The target was 4a-hydroxytetrahydrobiopterin dehydratase from Chromatiaceae.

Target sequence: MRNESHKGESHEGPGWHGWTRRERPLRLERRLEFPDYEATRVFLEQAGELSEAMDVYPNLSFGRTYANLTIFADEDSGELTAQAQTFAERIEQLLG

Starting nanobody (VHH), numbered sequentially along the chain: QLQLVESGGGLVQAGGSLRLSCTASGSVKNMGWFRQGPGKEREFVAYIRGYRGIKYYADSVKGRFTISRDNAKNTLYLQMNSLKSEDTAVYYCAALESGIFEYGVWGKGTRVTVSS

The predicted pose of the binder on its target:
Amino acid sequence: MRNESHKGESHEGPGWHGWTRRERPLRLERRLEFPDYEATRVFLEQAGELSEAMDVYPNLSFGRTYANLTIFADEDSGELTAQAQTFAERIEQLLG
Amino acid sequence: QLQLVESGGGLVQAGGSLRLSCTASGSVKNMGWFRQGPGKEREFVAYIRGYRGIKYYADSVKGRFTISRDNAKNTLYLQMNSLKSEDTAVYYCAALESGIFEYGVWGKGTRVTVSS
């Protein structure tokens, strides 16, 4: 069973689907859009709480109805850590 | 009472750089920068949540401005590069209790003027 076109259209890997991998430096980037400022503000608070809980510290930029997150690779290993990837997955779960 | 003192503002050419400083009279967990341009509402610029925490930036300054802090000196910095006329504003340092938009203590501001 290999051709489930609806299911097969989701070809990206782990649960951080929707994040873009970038080089120089190695990082994950995610752009999020919200219906209004209140939704944006709620998300920003949730991301901050999750950051503290997981000890993962992305950079985040935002406007009234959008946010951009960047998670950098670990400086020592040069790789995206399991924690960073799990954080990206948890951000996707917040979005529901 | 906690006091915040900004410095480093001034007149600069477009494309130039300035570094703002904000010294707190005591240890402050959450600190950030806000600004108010002529005829505009005060707007968020950058914010550090916690002593090592997540750094938030207004999208309009992402990639040009860098927020940092020296916890030993109770000092917050804003490195502003590639300045544009739109960056002209009074820049306020703020100490926030929780969240990005909670009440807090504000400095008196430092004026930045970017000439074209």

Binding was never measured, and every structure and outcome described here is a computed prediction.

The first variant put serine in place of the binder's Gly99, and it ranked higher than the starting design. The start could not be placed reliably on the target, whereas the variant settled into a pose with Ser99 hydrogen-bonded to the target's Glu45, on a helix. Serine adds a hydroxyl and restricts the backbone more than glycine does, and either may have helped. This variant became the baseline, the best design so far and the one on which further substitutions were made.

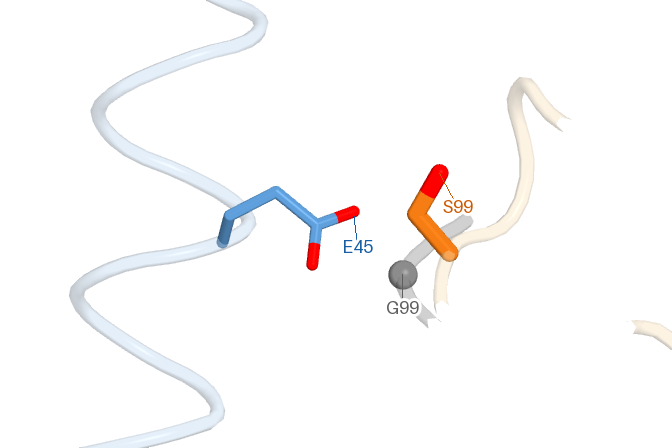
Serine in place of the binder's Gly99, with the old residue in gray, the new one in orange and the target's Glu45 in blue. In every panel, a dashed line is a polar contact in that particular model; a bond that most other predictions lack is treated as absent in the text.

With leucine in place of the binder's Phe101, predicted affinity fell sharply. The phenyl ring had rested against the target's helical residues Tyr37, Arg41 and Leu44, and without it no dependable pose emerged. Leucine is also hydrophobic, so the size and flat face of the ring probably mattered. Phe101 stayed.

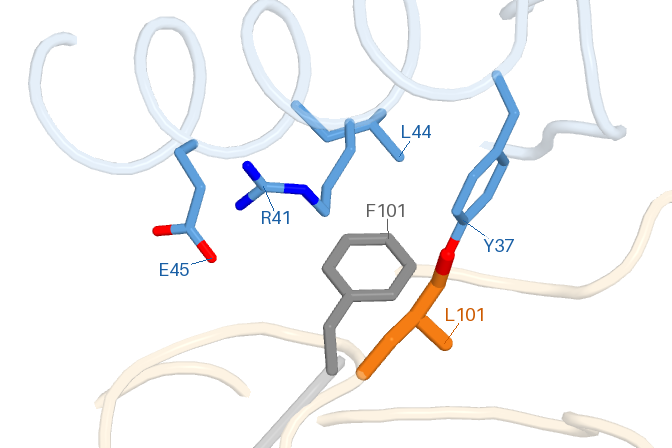
Leucine in place of the binder's Phe101, beside the target's Tyr37, Arg41, Leu44 and Glu45.

Lysine in place of the binder's Arg49 ranked far lower than the baseline. Arginine had formed a salt bridge with the target's Glu45 and lain against its Gly48, while the lysine variant had no clear placement. Keeping the positive charge was evidently not enough in this background, and the baseline was unchanged.

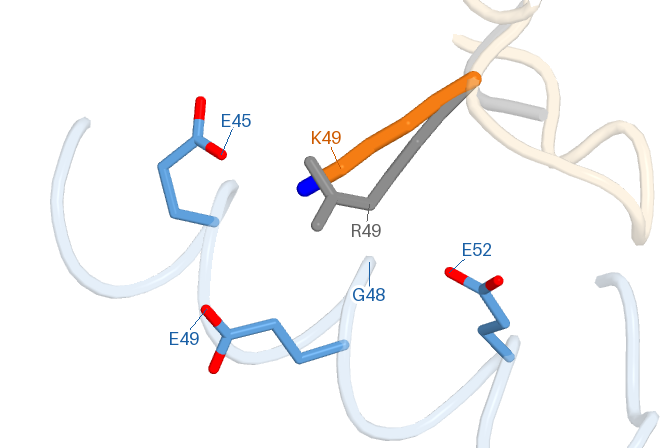
Lysine in place of the binder's Arg49, laid onto the earlier pose near the target's Glu45, Gly48, Glu49 and Glu52.

The next variant combined lysine in place of the binder's Arg49 with alanine in place of its Leu96, and predicted affinity rose. Position 49 gave up the salt bridge to the target's Glu45, with lysine lying against Gly48 and Glu52. The binder's Ile54 gained contact with the target's Gly48, and its Phe101 exchanged the target's Tyr37 for Glu45. Meanwhile, the binder's Tyr56 and Ile100 lost touch with the target's Phe62.

Since Lys49 alone had fared so poorly, Ala96 made the difference in its presence. Yet neither leucine nor alanine at 96 touched the target consistently, so the contacts do not explain why. Perhaps the smaller residue let the binder's loop settle differently. Ala96 was not tried alone, and both substitutions entered the baseline.

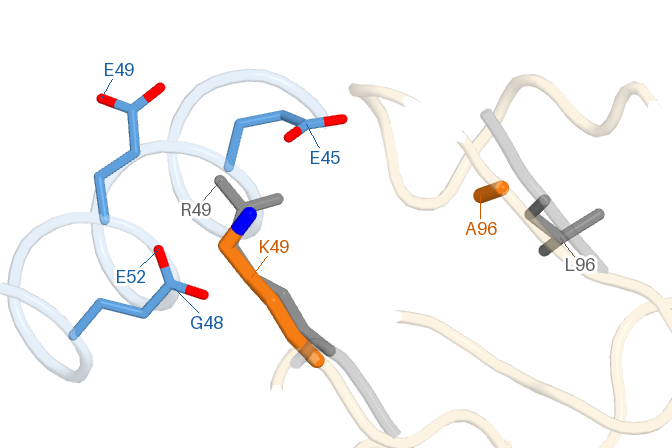
Lysine in place of the binder's Arg49 and alanine in place of its Leu96, with the target's Glu45, Gly48, Glu49 and Glu52.

A variant with lysine in place of the binder's Arg52 was expected to be a stronger binder. Both side chains formed a salt bridge with Asp55 and leaned on Tyr57 in a target loop, so the contacts offer no clear reason for the gain. Each has a positive tip suited to aspartate and a hydrocarbon stem that can lie against a ring. Lys52 was carried forward.

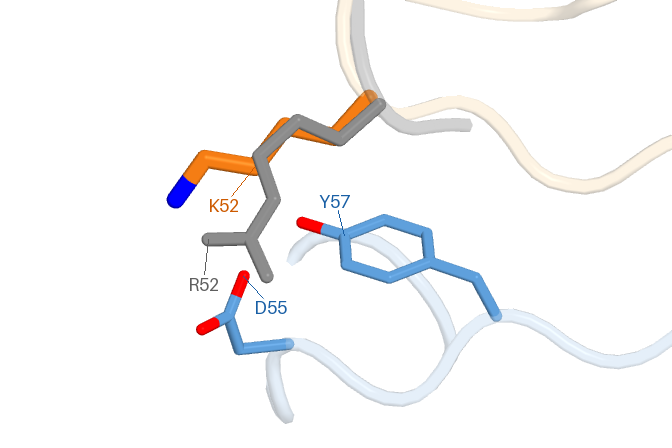
Lysine in place of the binder's Arg52, beside the target's Asp55 and Tyr57.

Tyrosine in place of the binder's Lys29, together with leucine in place of its Ile54, ranked far lower. The salt bridge from position 29 to the target's Glu52 gave way to a hydrogen bond and packing. Leu54 kept isoleucine's target partners, Gly48, Ser51, Pro58 and Leu60, while the binder's Ile100 lost contact with the target's Leu44. The missing charge or the altered branching at 54 could have been responsible, but this variant cannot separate them. Neither substitution was kept.

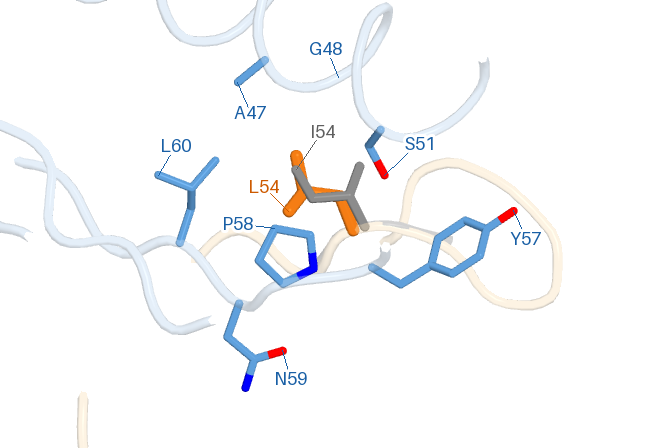
Leucine in place of the binder's Ile54, among target residues including Gly48, Ser51, Pro58 and Leu60.

Predicted affinity fell steeply with tyrosine in place of the binder's Ile54. Isoleucine had nestled where the target's helix (Gly48 and Ser51) meets a loop (Pro58) and a strand (Leu60), and the variant found no convincing pose. That niche seems selective about shape, and a long aromatic side chain probably fitted it poorly. The baseline retained Ile54.

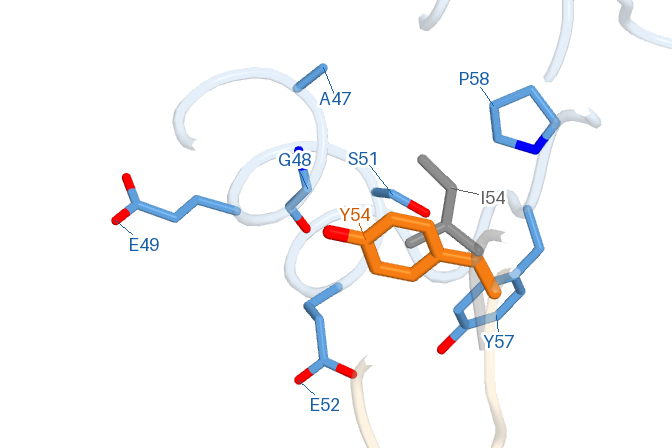
Tyrosine in place of the binder's Ile54, with target residues including Gly48, Ser51, Glu52 and Pro58.

Glycine in place of the binder's Tyr56 and valine in place of its Phe101 gave a variant expected to be a much weaker binder. Tyr56 had hydrogen-bonded to the target's backbone at Leu44 and Gly48 and packed against Leu44 and Leu60. Phe101 had covered the target's Arg41, Leu44 and Glu45. With both rings gone, the pose became uncertain. Either loss might have been enough, and the pair was discarded.

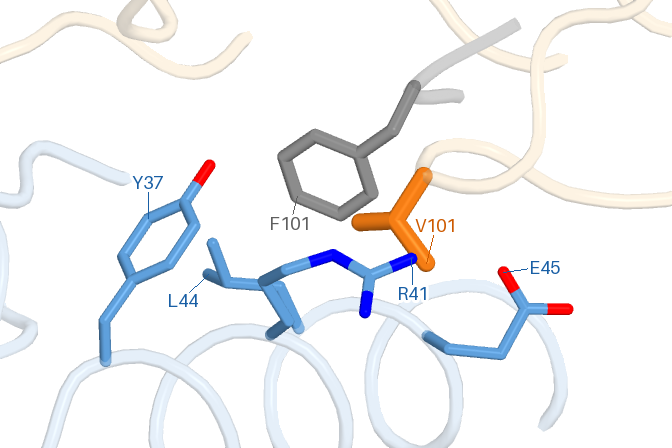
Valine in place of the binder's Phe101, near the target's Tyr37, Arg41, Leu44 and Glu45.

With leucine in place of the binder's Lys55, the design ranked far lower. The lysine's backbone had hydrogen-bonded to the target's backbone at Pro58 and Leu60. Leucine kept the bond to Leu60 and touched the target's Asn59 but lost the bond to Pro58, while the binder's Tyr56 regained the target's Phe62. A side chain can influence how its backbone lies, and the added packing apparently did not make up for poorer backbone pairing. Lys55 remained.

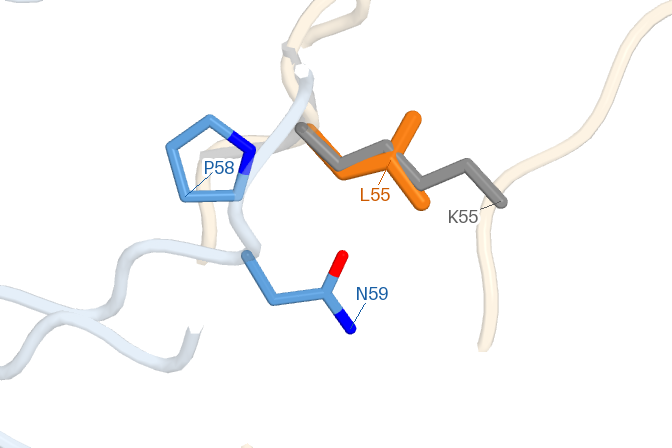
Leucine in place of the binder's Lys55, beside the target's Pro58 and Asn59.

Glutamate in place of the binder's Gly53 brought a large fall in predicted affinity. Glycine had only grazed the target's Tyr57, so lost contact hardly explains why the variant had no reliable pose. The binder's loop may need a turn that glycine makes easily, or the new negative charge may have been unwelcome near the target's Asp55. The substitution was dropped.

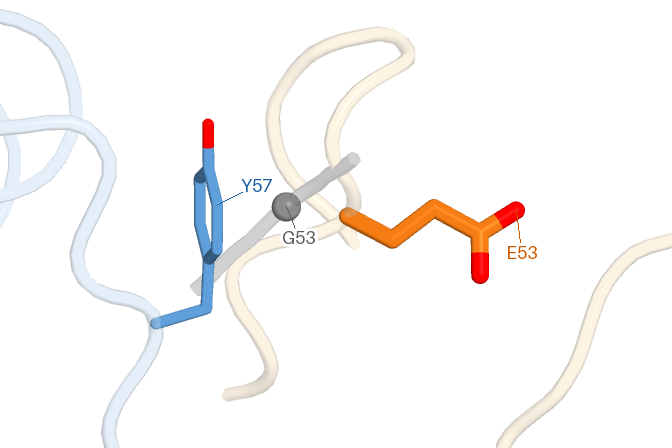
Glutamate in place of the binder's Gly53, next to the target's Tyr57.

Another variant carried isoleucine in place of the binder's Tyr56 and aspartate in place of its Phe101, and it ranked far below the baseline. No well-defined complex was predicted. Isoleucine lacks the hydroxyl with which tyrosine could bond to the target's backbone, and aspartate would bring a negative charge to where the phenyl ring had met the target's Leu44 and Glu45. Both are plausible costs, though their shares are unknown, and neither substitution was carried forward.

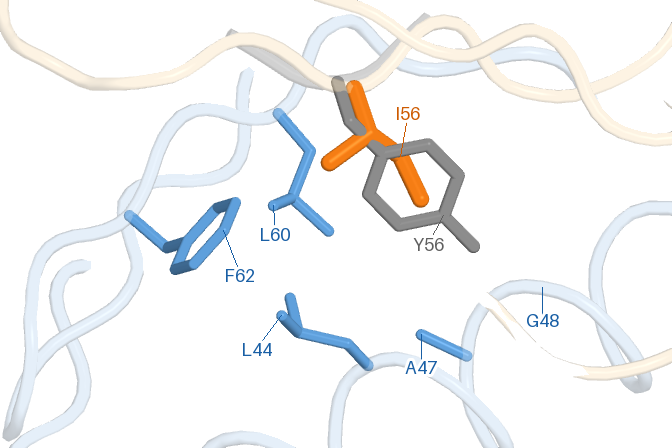
Isoleucine in place of the binder's Tyr56, with the target's Leu44, Ala47, Gly48, Leu60 and Phe62.

With phenylalanine in place of the binder's Tyr56, the design was expected to be a far weaker binder. The ring still sat against the target's Leu44 and Leu60, but the hydrogen bonds to the backbone of Leu44 and Gly48 were gone. Because these side chains differ only by a hydroxyl, the comparison strongly suggests that packing alone was insufficient here. Tyr56 was retained.

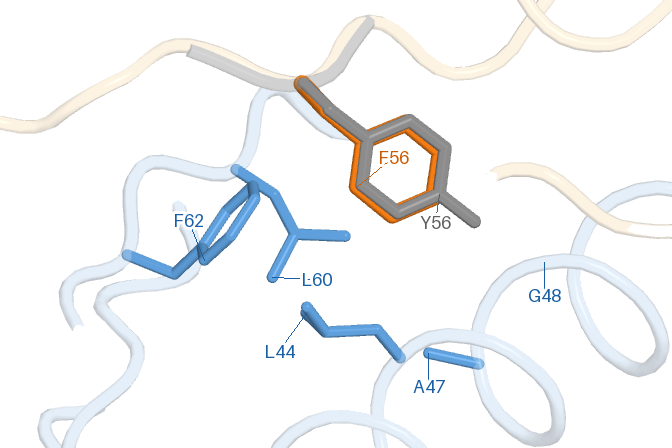
Phenylalanine in place of the binder's Tyr56, among the target's Leu44, Ala47, Gly48, Leu60 and Phe62.

Lysine in place of the binder's Tyr56 ranked much lower. Tyrosine's packing and hydrogen bonds gave way to a complex with no settled arrangement. Lysine can donate hydrogen bonds, but a flexible, charged chain is probably a poor substitute for a rigid ring beside the target's Leu44 and Leu60. The baseline stood.

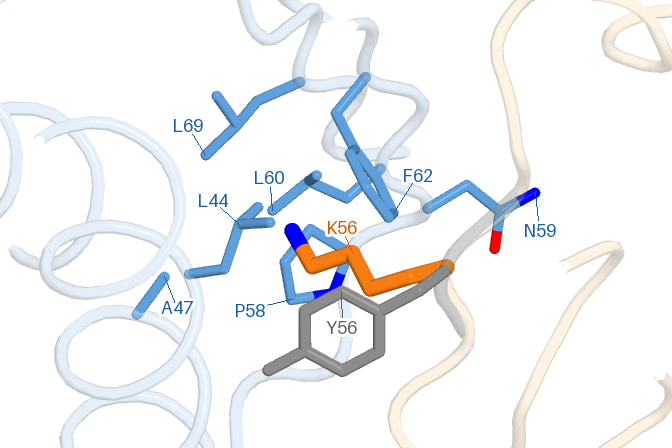
Lysine in place of the binder's Tyr56, overlaid on the earlier pose with target residues including Leu44, Ala47, Leu60 and Phe62.

Predicted affinity rose with leucine in place of the binder's Ile100. Isoleucine had touched the target's Leu44 and made a backbone hydrogen bond to its Glu45. Leucine instead packed against Glu45 on the helix and Phe62 on the strand, and the binder's Phe101 lost contact with the target's Leu44. Moving the branch point outward may have let the side chain span helix and strand well enough to outweigh those losses. Leu100 joined the baseline.

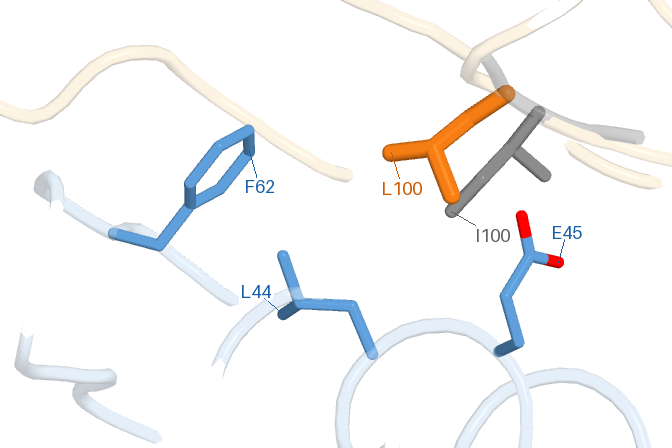
Leucine in place of the binder's Ile100, beside the target's Leu44, Glu45 and Phe62.

Glutamate in place of the binder's Lys49 was expected to give a much weaker binder. In the baseline, lysine lay against the target's Gly48 and Glu52 and by now also formed a salt bridge with Glu52. Reversing the charge left no trustworthy pose, plausibly through repulsion from a target helix bearing Glu45, Glu49 and Glu52. Lys49 was kept.

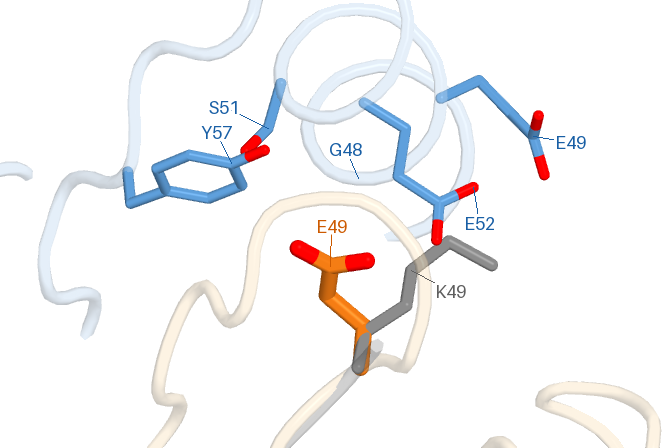
Glutamate in place of the binder's Lys49, laid onto the earlier pose near the target's Gly48, Glu49, Ser51, Glu52 and Tyr57.

With threonine in place of the binder's Ile54, predicted affinity fell a long way. Isoleucine had fitted against the target's Gly48, Ser51, Pro58 and Leu60, whereas the variant could not be positioned with any certainty. Threonine branches at the same point but is smaller and polar, which suggests that the niche also called for hydrophobic bulk. Ile54 stayed.

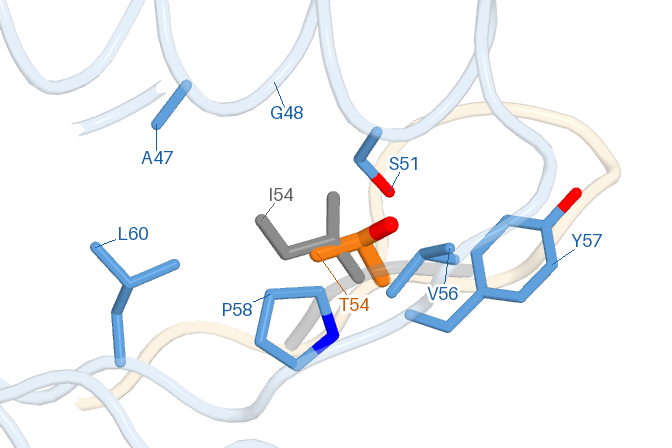
Threonine in place of the binder's Ile54, overlaid on the earlier pose with target residues including Gly48, Ser51, Pro58 and Leu60.

The best design overall carried Lys49, Lys52, Ala96, Ser99 and Leu100. It ranked far higher than the start, and its interface was predicted with confidence.

Final sequence: QLQLVESGGGLVQAGGSLRLSCTASGSVKNMGWFRQGPGKEREFVAYIKGYKGIKYYADSVKGRFTISRDNAKNTLYLQMNSLKSEDTAVYYCAAAESSLFEYGVWGKGTRVTVSS

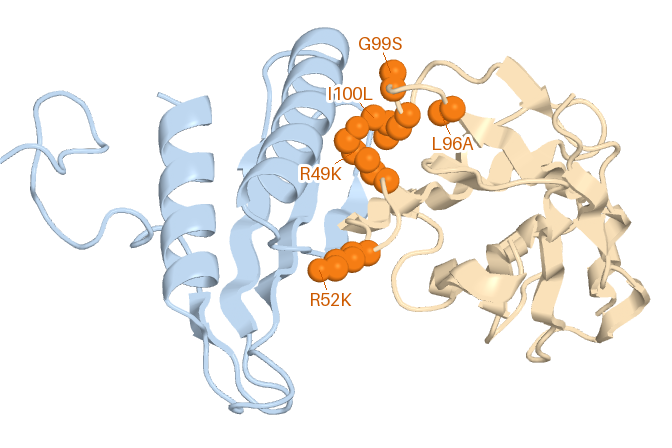
The whole final complex, with the target in pale blue, the binder in pale orange and the side chains that differ from the start as orange spheres.

Against this target, the predictions favor a binder that pairs with its backbone along a strand while covering the neighboring helix. The binder's Lys55, Tyr57 and Asp59 made backbone hydrogen bonds along the target's Pro58, Leu60 and Phe62, though only Lys55 was varied. Beside that pairing, the binder did best with glycine at 53, hydrophobic isoleucine at 54, and tyrosine at 56 with both its ring and its hydroxyl.

The predictions also favor positive side chains facing the target's acidic residues: the binder's Lys29 and Lys49 toward Glu52, and its Lys52 toward Asp55. Lys49 was favored only once Ala96 accompanied it, and Lys29 was never changed alone. Toward the helix's Arg41 and Glu45, the preferred binder residues were a small hydrogen-bond donor at 99, a leucine at 100 that also reached the target's Phe62, and a phenyl ring at 101. The changes to avoid in the binder, by these predictions, are glutamate at 49 or 53, a bulky aromatic or small polar residue at 54, leucine at 55, and loss of the hydroxyl at 56 or the ring at 101.